Designing a minibinder for a cupin domain

The surface covered by this binder consists mostly of strands, bordered by loops and a short stretch of helix. It belongs to a cupin domain-containing protein from Pseudomonadota. All structures and binding outcomes here are computed predictions, not laboratory measurements.

Target sequence: MLRAMFITGIFVSAAIASGTAAAHDPVTWNETVYEVLLDGETTSGQISIFYSETEKPSGPPLHVHDDATETFYVLKGKTKFVVEGKDVIVEEGGVAFVPKGAAHTYRVLDPKGGQQLTILAPAGFEHFFARMAAEGLKIPQDMERINEVAKEFKIRFVGPPLPADE

Starting binder: NLDALLDALEALKDVLKKKFGDNGNLEEFMDNLIDVYKEYEDDDDDDDPDDKYDELIVKLIKYIQKLKKKKK

Predicted starting complex, target first:
Amino acid sequence: MLRAMFITGIFVSAAIASGTAAAHDPVTWNETVYEVLLDGETTSGQISIFYSETEKPSGPPLHVHDDATETFYVLKGKTKFVVEGKDVIVEEGGVAFVPKGAAHTYRVLDPKGGQQLTILAPAGFEHFFARMAAEGLKIPQDMERINEVAKEFKIRFVGPPLPADE
Amino acid sequence: NLDALLDALEALKDVLKKKFGDNGNLEEFMDNLIDVYKEYEDDDDDDDPDDKYDELIVKLIKYIQKLKKKKK
């Protein structure tokens, strides 16, 4: 493949230039880049895995997944997790677990941002971010519509994101 | 289709290793995740798949907590 040189160059080189797994299908929503790495279709709904990346401290609003667990592996960037009101700081290489139905949120604390893997069991939520991006929905302006869509993904937003400098 | 799940996890482990290199516990984390689902396949008790799945998730949680303790 790589030795095939096309005069048109349509774009074998462009595909190669964008050839990191994160570059092909990522979506950006709420200043965070998301990419599904293992789609639930592949696993008959048992599990999905997505990657997320931010370039600054950030985090989602407090929320609940009514029928799924989440496991976070922190690839880069110290991150504060709050699960059921209990705080834990997770360093690079560490893991946080969120039980089914637990209210939780997190905030990446590293000034340069962070990178995470999220394991979702069962699958179903991993396509929420693409839906948000496709509809152009923004926090806080579109929260009513965001909450309507969130119900389809069995997500409930129950509080604000963690404040900066806590 | 557990075989497809395990194949996908192995392929993903290889992709993650190439992308993030030797990121701390990443390979060990992926291996343990794979092992959770291998234990699901090897268990010949088929009473209730949902109960079996929940049991395997509890094992994963305990193992992840051990990793957190090592990392502190």

The binder has 72 residues and three helices. Helix 1 lies against target L37, L38, T43, I49, Y51, L75 and L117. Helix 2 meets target I47, T71, Y73, L75, V95 and I119, and helix 3 rests on target T71, V95 and F97. Each variant carries replacements in the binder and is compared with the parent sequence, meaning the best design so far.

1. Problem: What does K19F+K71Y do? K19 in helix 1 has no lasting target contact, and K71 in helix 3 only grazes target E92 and G93. Solution: The variant ranks far worse, and the parent sequence stays. It cannot be placed reliably on the target. The sparse original contacts do not explain this, though trading two charges for aromatic rings may disfavor the modelled fold or docking.

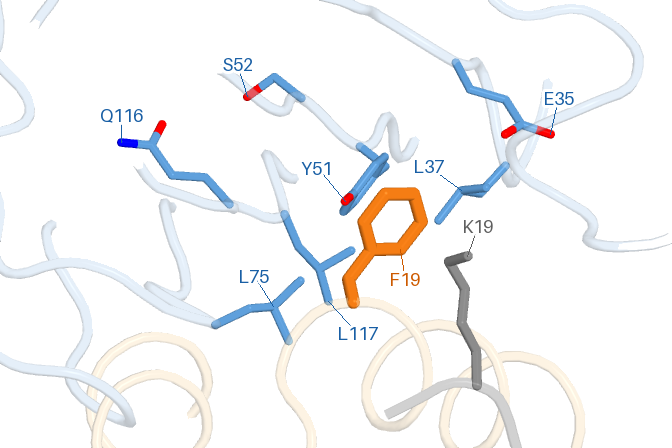
K19F near target E35, Y51 and L117, with the old side chain gray, the new one orange and target residues blue. Dashes in these pictures mark polar contacts in a single prediction; the text counts only contacts that most of the models share.

2. Problem: L12 in helix 1 rests on target L37 and I49. L26 in helix 2 contacts target Y73 and L75, and its backbone hydrogen-bonds to that tyrosine. How does L12D+L26A fare? Solution: Predicted affinity falls sharply, and no dependable binding arrangement emerges. A charge against nonpolar side chains and a gap left by alanine are both plausible causes.

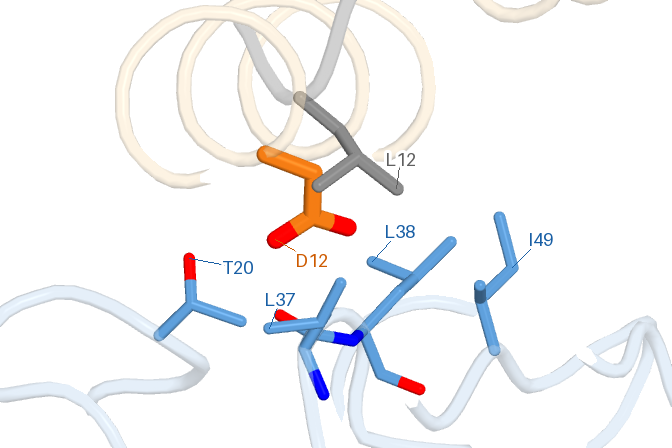
L12D beside target L37, L38 and I49.

3. Problem: What follows from A8M+L12N+N23E+I57E? In helix 1, A8 brushes target L38 and T42, while L12 covers target L37 and I49. Loop residue N23 hydrogen-bonds to target Y73 and the backbone of target L75, and I57 in helix 3 meets target F97. Solution: The combination is predicted to be severely damaging, leaving the binder's position uncertain. Polar groups at two hydrophobic contacts may be responsible, but no replacement is isolated.

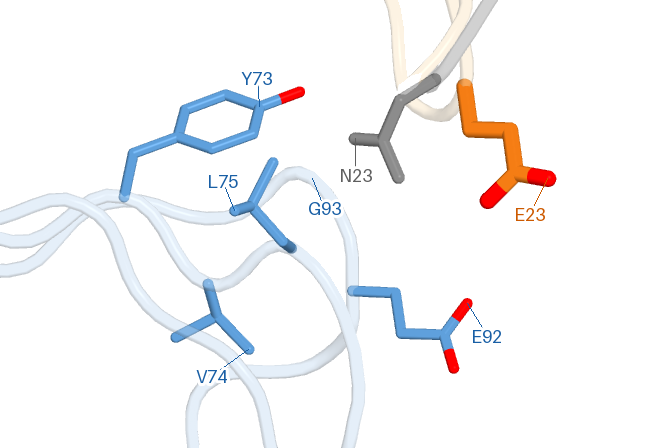
N23E near target Y73, L75 and E92.

4. Problem: F20 in helix 1 lies against target Y51 and L75, and I57 against target F97. What is the effect of F20G+I57V? Solution: This variant is far inferior by the score and has no convincing placement. Both replacements remove nonpolar bulk, and glycine may also loosen the end of the helix.

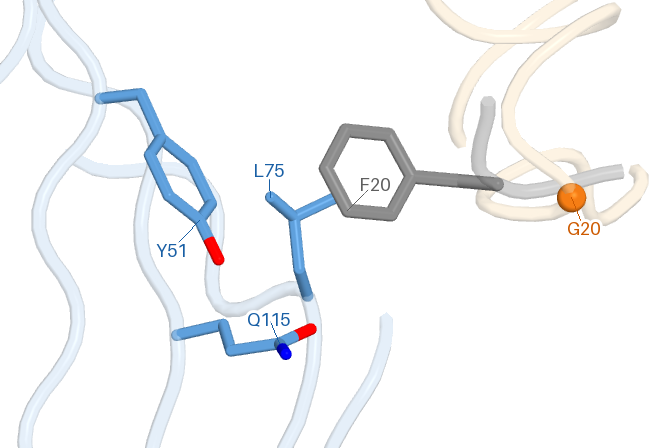
F20G beside target Y51, L75 and Q115.

5. Problem: How does K19W+L26F+Y37S+Y53L compare? K19 lacks a regular partner, L26 sits on target Y73 and L75, and Y37 in helix 2 leans on target I47. Y53 in helix 3 skims target Q46, A121 and P122. Solution: It is expected to reduce affinity greatly. The complex is too uncertain to read new contacts from, and with changes in every helix the cause remains open.

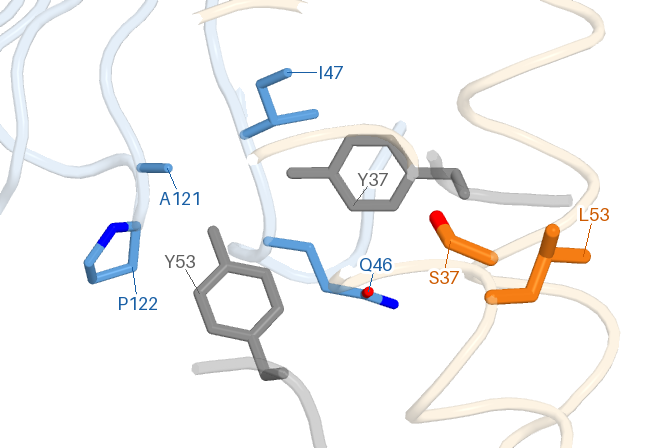
Y53L and Y37S near target Q46, I47, A121 and P122.

6. Problem: The terminal residue N1 lightly touches target S44, while L26 engages target Y73 and L75. What happens with N1S+L26Y? Solution: A large fall in predicted affinity follows, with no well-defined docking. Since N1 contributes little contact, a poor fit of the bulky tyrosine at position 26 seems the likelier cause.

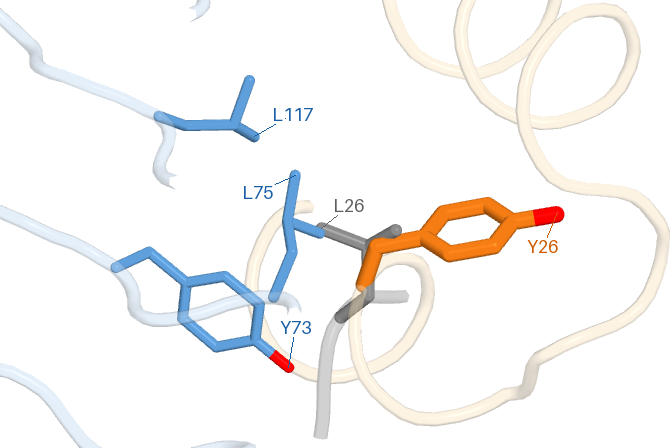
L26Y beside target Y73, L75 and L117.

7. Problem: N23 hydrogen-bonds to target Y73 and L75, and F29 in helix 2 nestles among target T71, Y73, V95 and I119. Where does N23S+F29L rank? Solution: It ranks much worse, and its placement is unreliable. Serine may fall short of the hydrogen-bond partners, and leucine may cover the patch less fully than a flat ring.

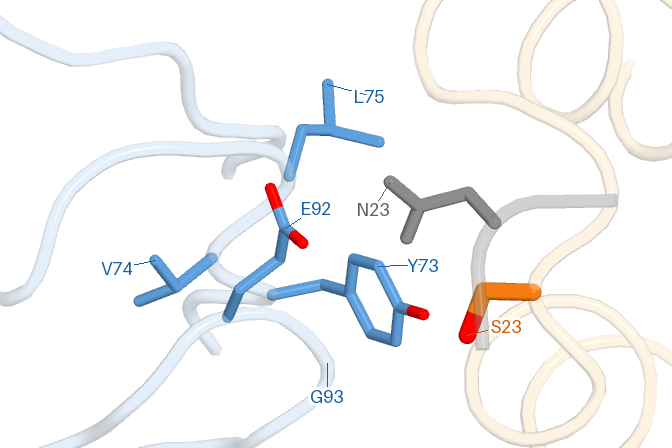
N23S near target Y73, L75 and G93.

8. Problem: What about L26F+Y40W, both in helix 2? L26 contacts target Y73 and L75, whereas Y40 only just reaches target Q46. Solution: The variant is inferior by the score, and no trustworthy complex is predicted. Alanine, tyrosine and phenylalanine at position 26 all appear in losing variants, suggesting that leucine's size and shape suit the site, although each comes with other replacements.

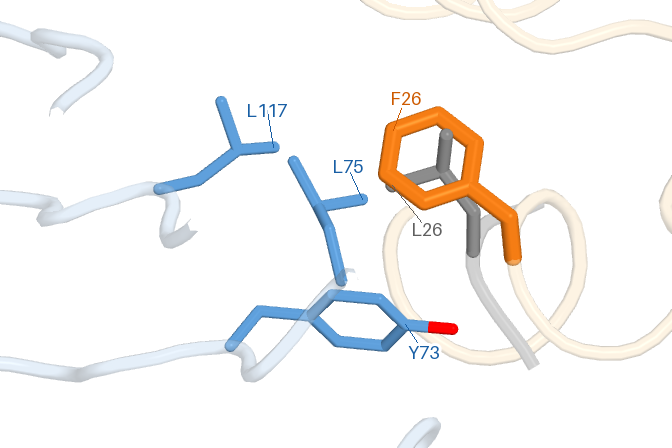
L26F beside target Y73, L75 and L117.

9. Problem: V15 in helix 1 makes no consistent target contact, and F29 touches target T71, Y73, V95 and I119. What does V15I+F29Y bring? Solution: The pair is predicted to be highly damaging, with the binding geometry unresolved. The added hydroxyl may be hard to accommodate in this largely nonpolar patch, though V15I could contribute.

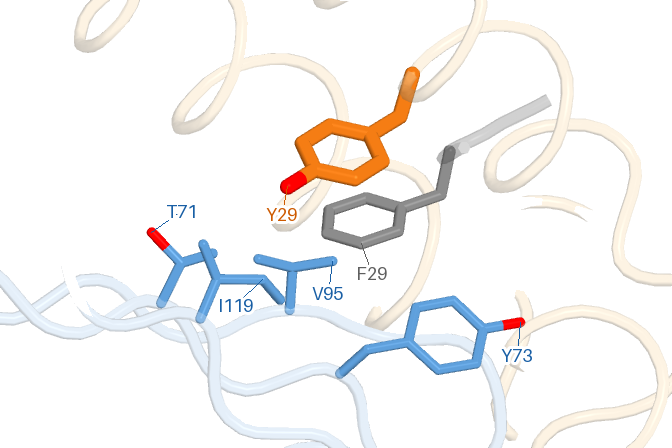
F29Y among target T71, Y73, V95 and I119.

10. Problem: How does L16Q+F29W turn out? L16 in helix 1 rests on target L117, and F29 occupies the patch around target Y73 and I119. Solution: Predicted affinity falls steeply and the binder finds no clear position, so the starting design remains the parent sequence. Glutamine may weaken a hydrophobic contact. The losses with leucine, tyrosine and tryptophan also hint at a close fit for F29, although none is tested alone.

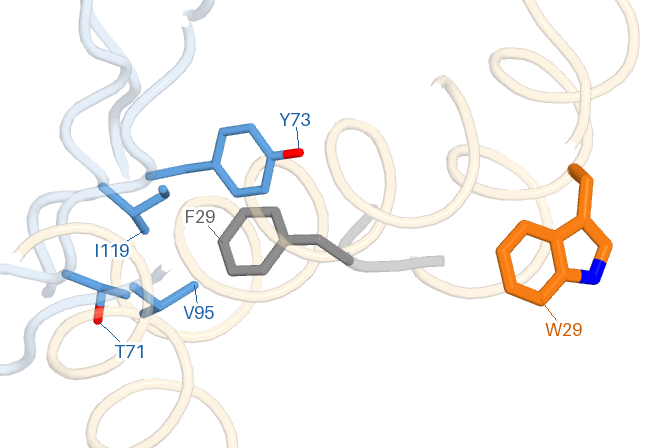
F29W among target T71, Y73, V95 and I119.

11. Problem: In helix 3, I61 contacts target F97 and K68 lies along target V95. What comes of I61V+K68R? Solution: The variant ranks better and becomes the parent sequence. The binder shifts, leaving V61 without a steady partner and R68 just brushing target V88. Binder K19 gains a salt bridge to target E35 and contact with target Y51, and L9 reaches target I47. Meanwhile N23 loses a hydrogen bond to target Y73 and its hold on target L75. The benefit may come from this repositioning more than from either new side chain's own contacts.

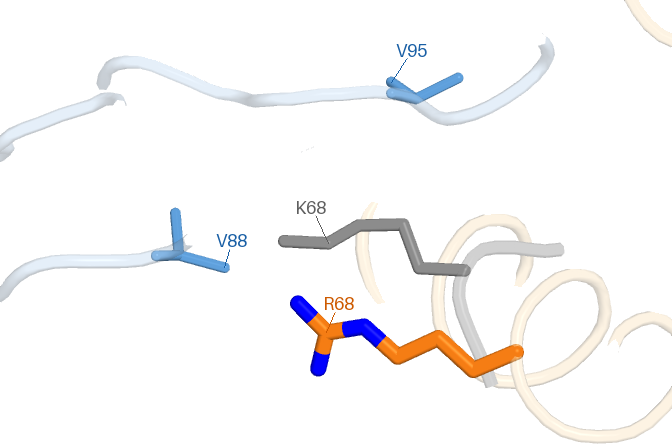
K68R near target V88 and V95.

12. Problem: D54 in helix 3 has no persistent contact with the target. What does D54E change? Solution: It is expected to enhance affinity and is carried forward. E54 now lies against target F97. The charge is the same, so the extra methylene probably supplies the reach needed to meet the ring.

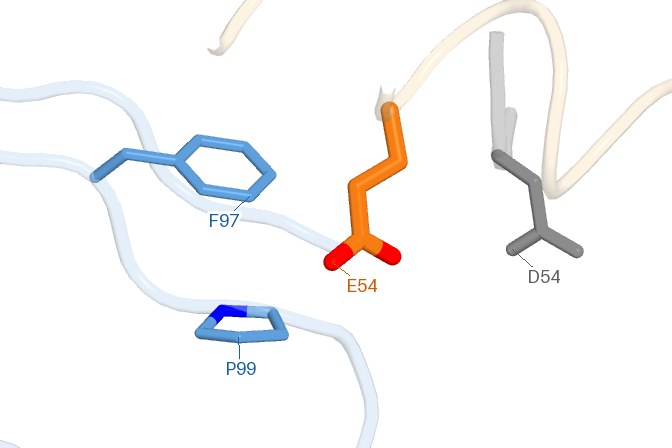
D54E beside target F97 and P99.

13. Problem: What is the result of K19R+N25D+I57M+V58K? K19 pairs with target E35 and touches target Y51, N25 in helix 2 grazes target Y73, and both I57 and V58 contact target F97 from helix 3. Solution: Predicted affinity rises, and all four replacements are kept. M57 spreads across target T71, F97, I119 and A121, while R19 retains the salt bridge, K58 still meets target F97, and D25 stays peripheral. Binder Y53 settles onto target Q46 and P122, and L33 onto target I47. Flexible methionine filling a nonpolar hollow is an appealing explanation, but the credit belongs to the set.

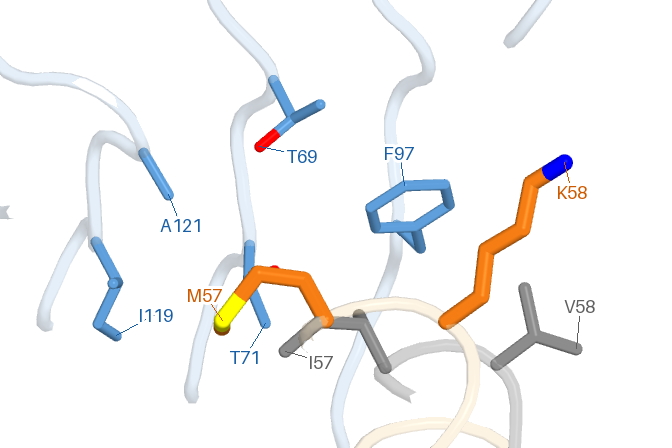
I57M and V58K near target T71, F97, I119 and A121.

14. Problem: Neither D47 in a loop nor L67 in helix 3 holds a steady target contact. How does D47G+L67Y perform? Solution: It is predicted to be advantageous and becomes the parent sequence. Neither new residue engages the target consistently, and binder E54 loses contact with target T69 and P99. The contacts do not explain the gain.

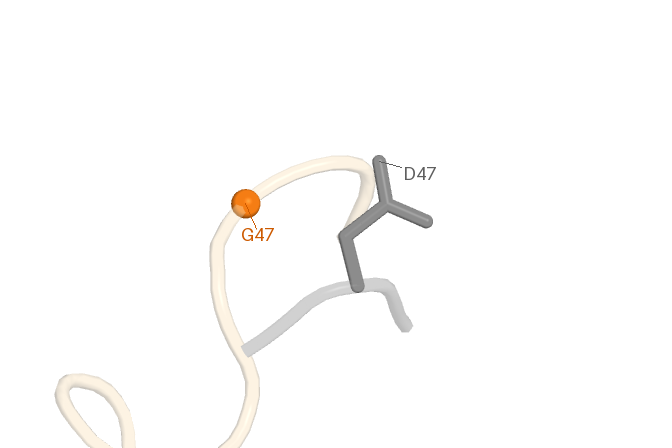
D47G, with no target residue close enough to be drawn.

15. Problem: Y53 now sits against target Q46, A121 and P122. What does Y53K do? Solution: This single replacement ranks far worse and is dropped. K53 only skims target S44, and the binder shifts. Lost interactions include binder D50's salt bridge to target K100, Y37's hydrogen bond to the backbone of target Q46, and F29's contact with target V95. New contacts by binder I64 and Y67 do not compensate. The tyrosine ring probably steadies this edge of the interface.

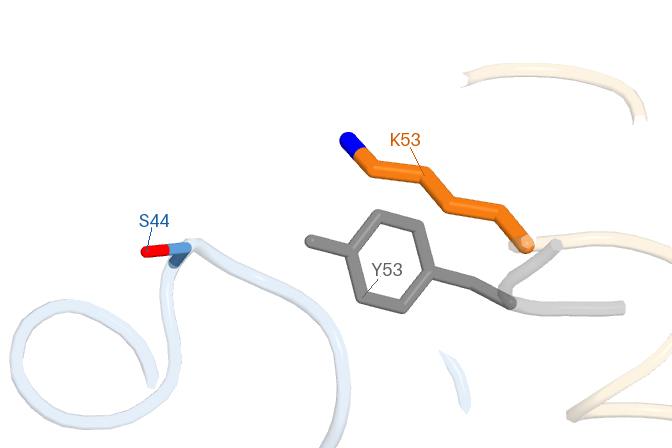
Y53K near target S44.

16. Problem: What happens with N1G+Y53K? N1 brushes target S44 and Q46, and Y53 covers target Q46, A121 and P122. Solution: The pair is expected to reduce affinity substantially, and the parent sequence stands. Neither new residue holds a target contact. The same salt bridge and hydrogen bond disappear, along with E54's contact with target F97, despite gains by binder I64 and Y67. Given variant 15, Y53K is probably enough to account for the loss.

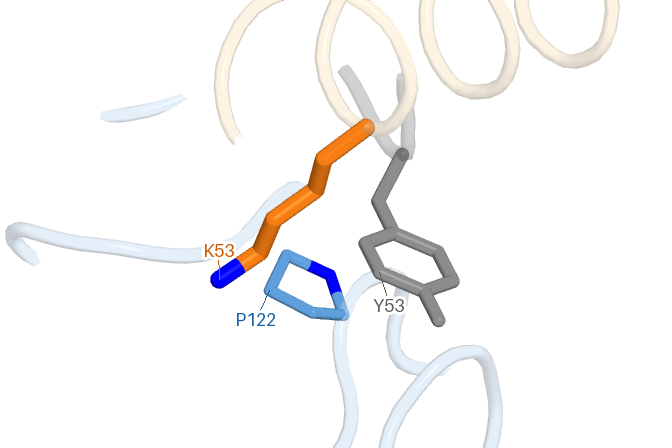
Y53K near target P122.

17. Problem: A8 in helix 1 makes only glancing contact with target L38 and T42. How does A8G compare? Solution: It is far inferior by the score and is not kept. G8 still grazes target L38, but farther away Y37 loses its hydrogen bond to target Q46, Y53 its packing on that residue, and M57 its contact with target I119. Glycine favors helices much less than alanine does, so it may unsettle the bundle that positions these side chains.

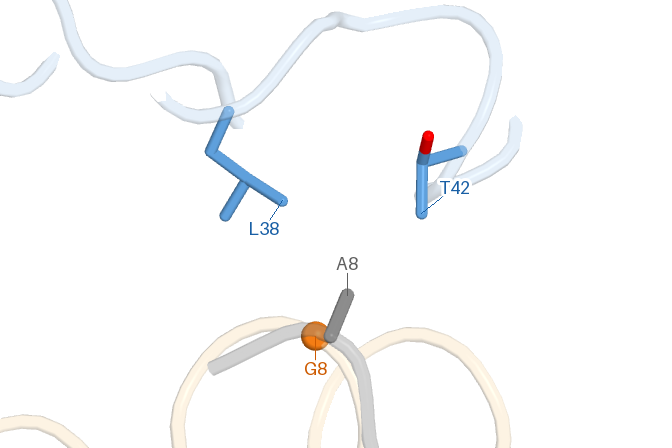
A8G beside target L38 and T42.

The best design is variant 14, which ranks far better than the start and carries K19R+N25D+D47G+D54E+I57M+V58K+I61V+L67Y+K68R. Its interface is predicted with confidence.

Final binder: NLDALLDALEALKDVLKKRFGDNGDLEEFMDNLIDVYKEYEDDDDDGDPDDKYEELMKKLVKYIQKYRKKKK

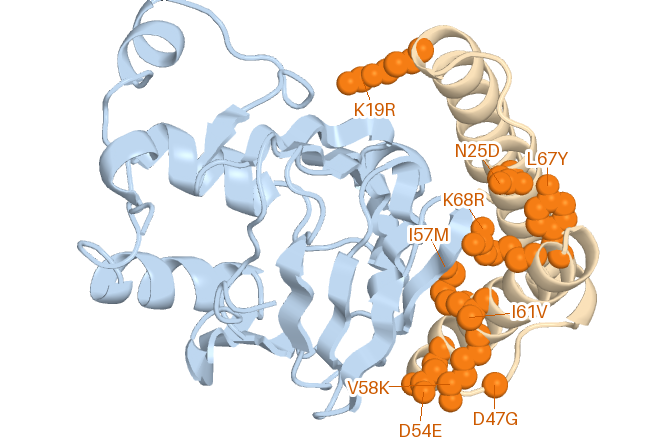
The whole final complex, with the target pale blue, the binder pale orange and side chains that differ from the start as orange spheres.

The predictions favor a broad, closely fitted hydrophobic face. On helix 1, leucines at 5, 9, 12 and 16 cover target I47, L38, I49 and L117, and F20 meets target Y51 and L75. On helix 2, leucine at 26 and phenylalanine at 29 suit the area around target Y73, while L33 and Y37 cover target I47. On helix 3, tyrosine at 53 is favored against target Q46, A121 and P122. Binder E54, M57, K58 and V61 gather their nonpolar atoms around target F97, and I64 rests on target V95.

Polar contacts complete the modelled interface. Binder R19 pairs with target E35 and D50 with target K100. Binder Y37 and K52 hydrogen-bond to target Q46, and R68 to the backbone of target E92 and G93.

The clearest preferences, each from a single replacement, are glutamate over aspartate at 54, tyrosine over lysine at 53, and alanine over glycine at 8. With less certainty, the combined replacements argue against polar residues at 12 and 16, removing the ring at 20, and changing the size or shape of the side chains at 26 and 29.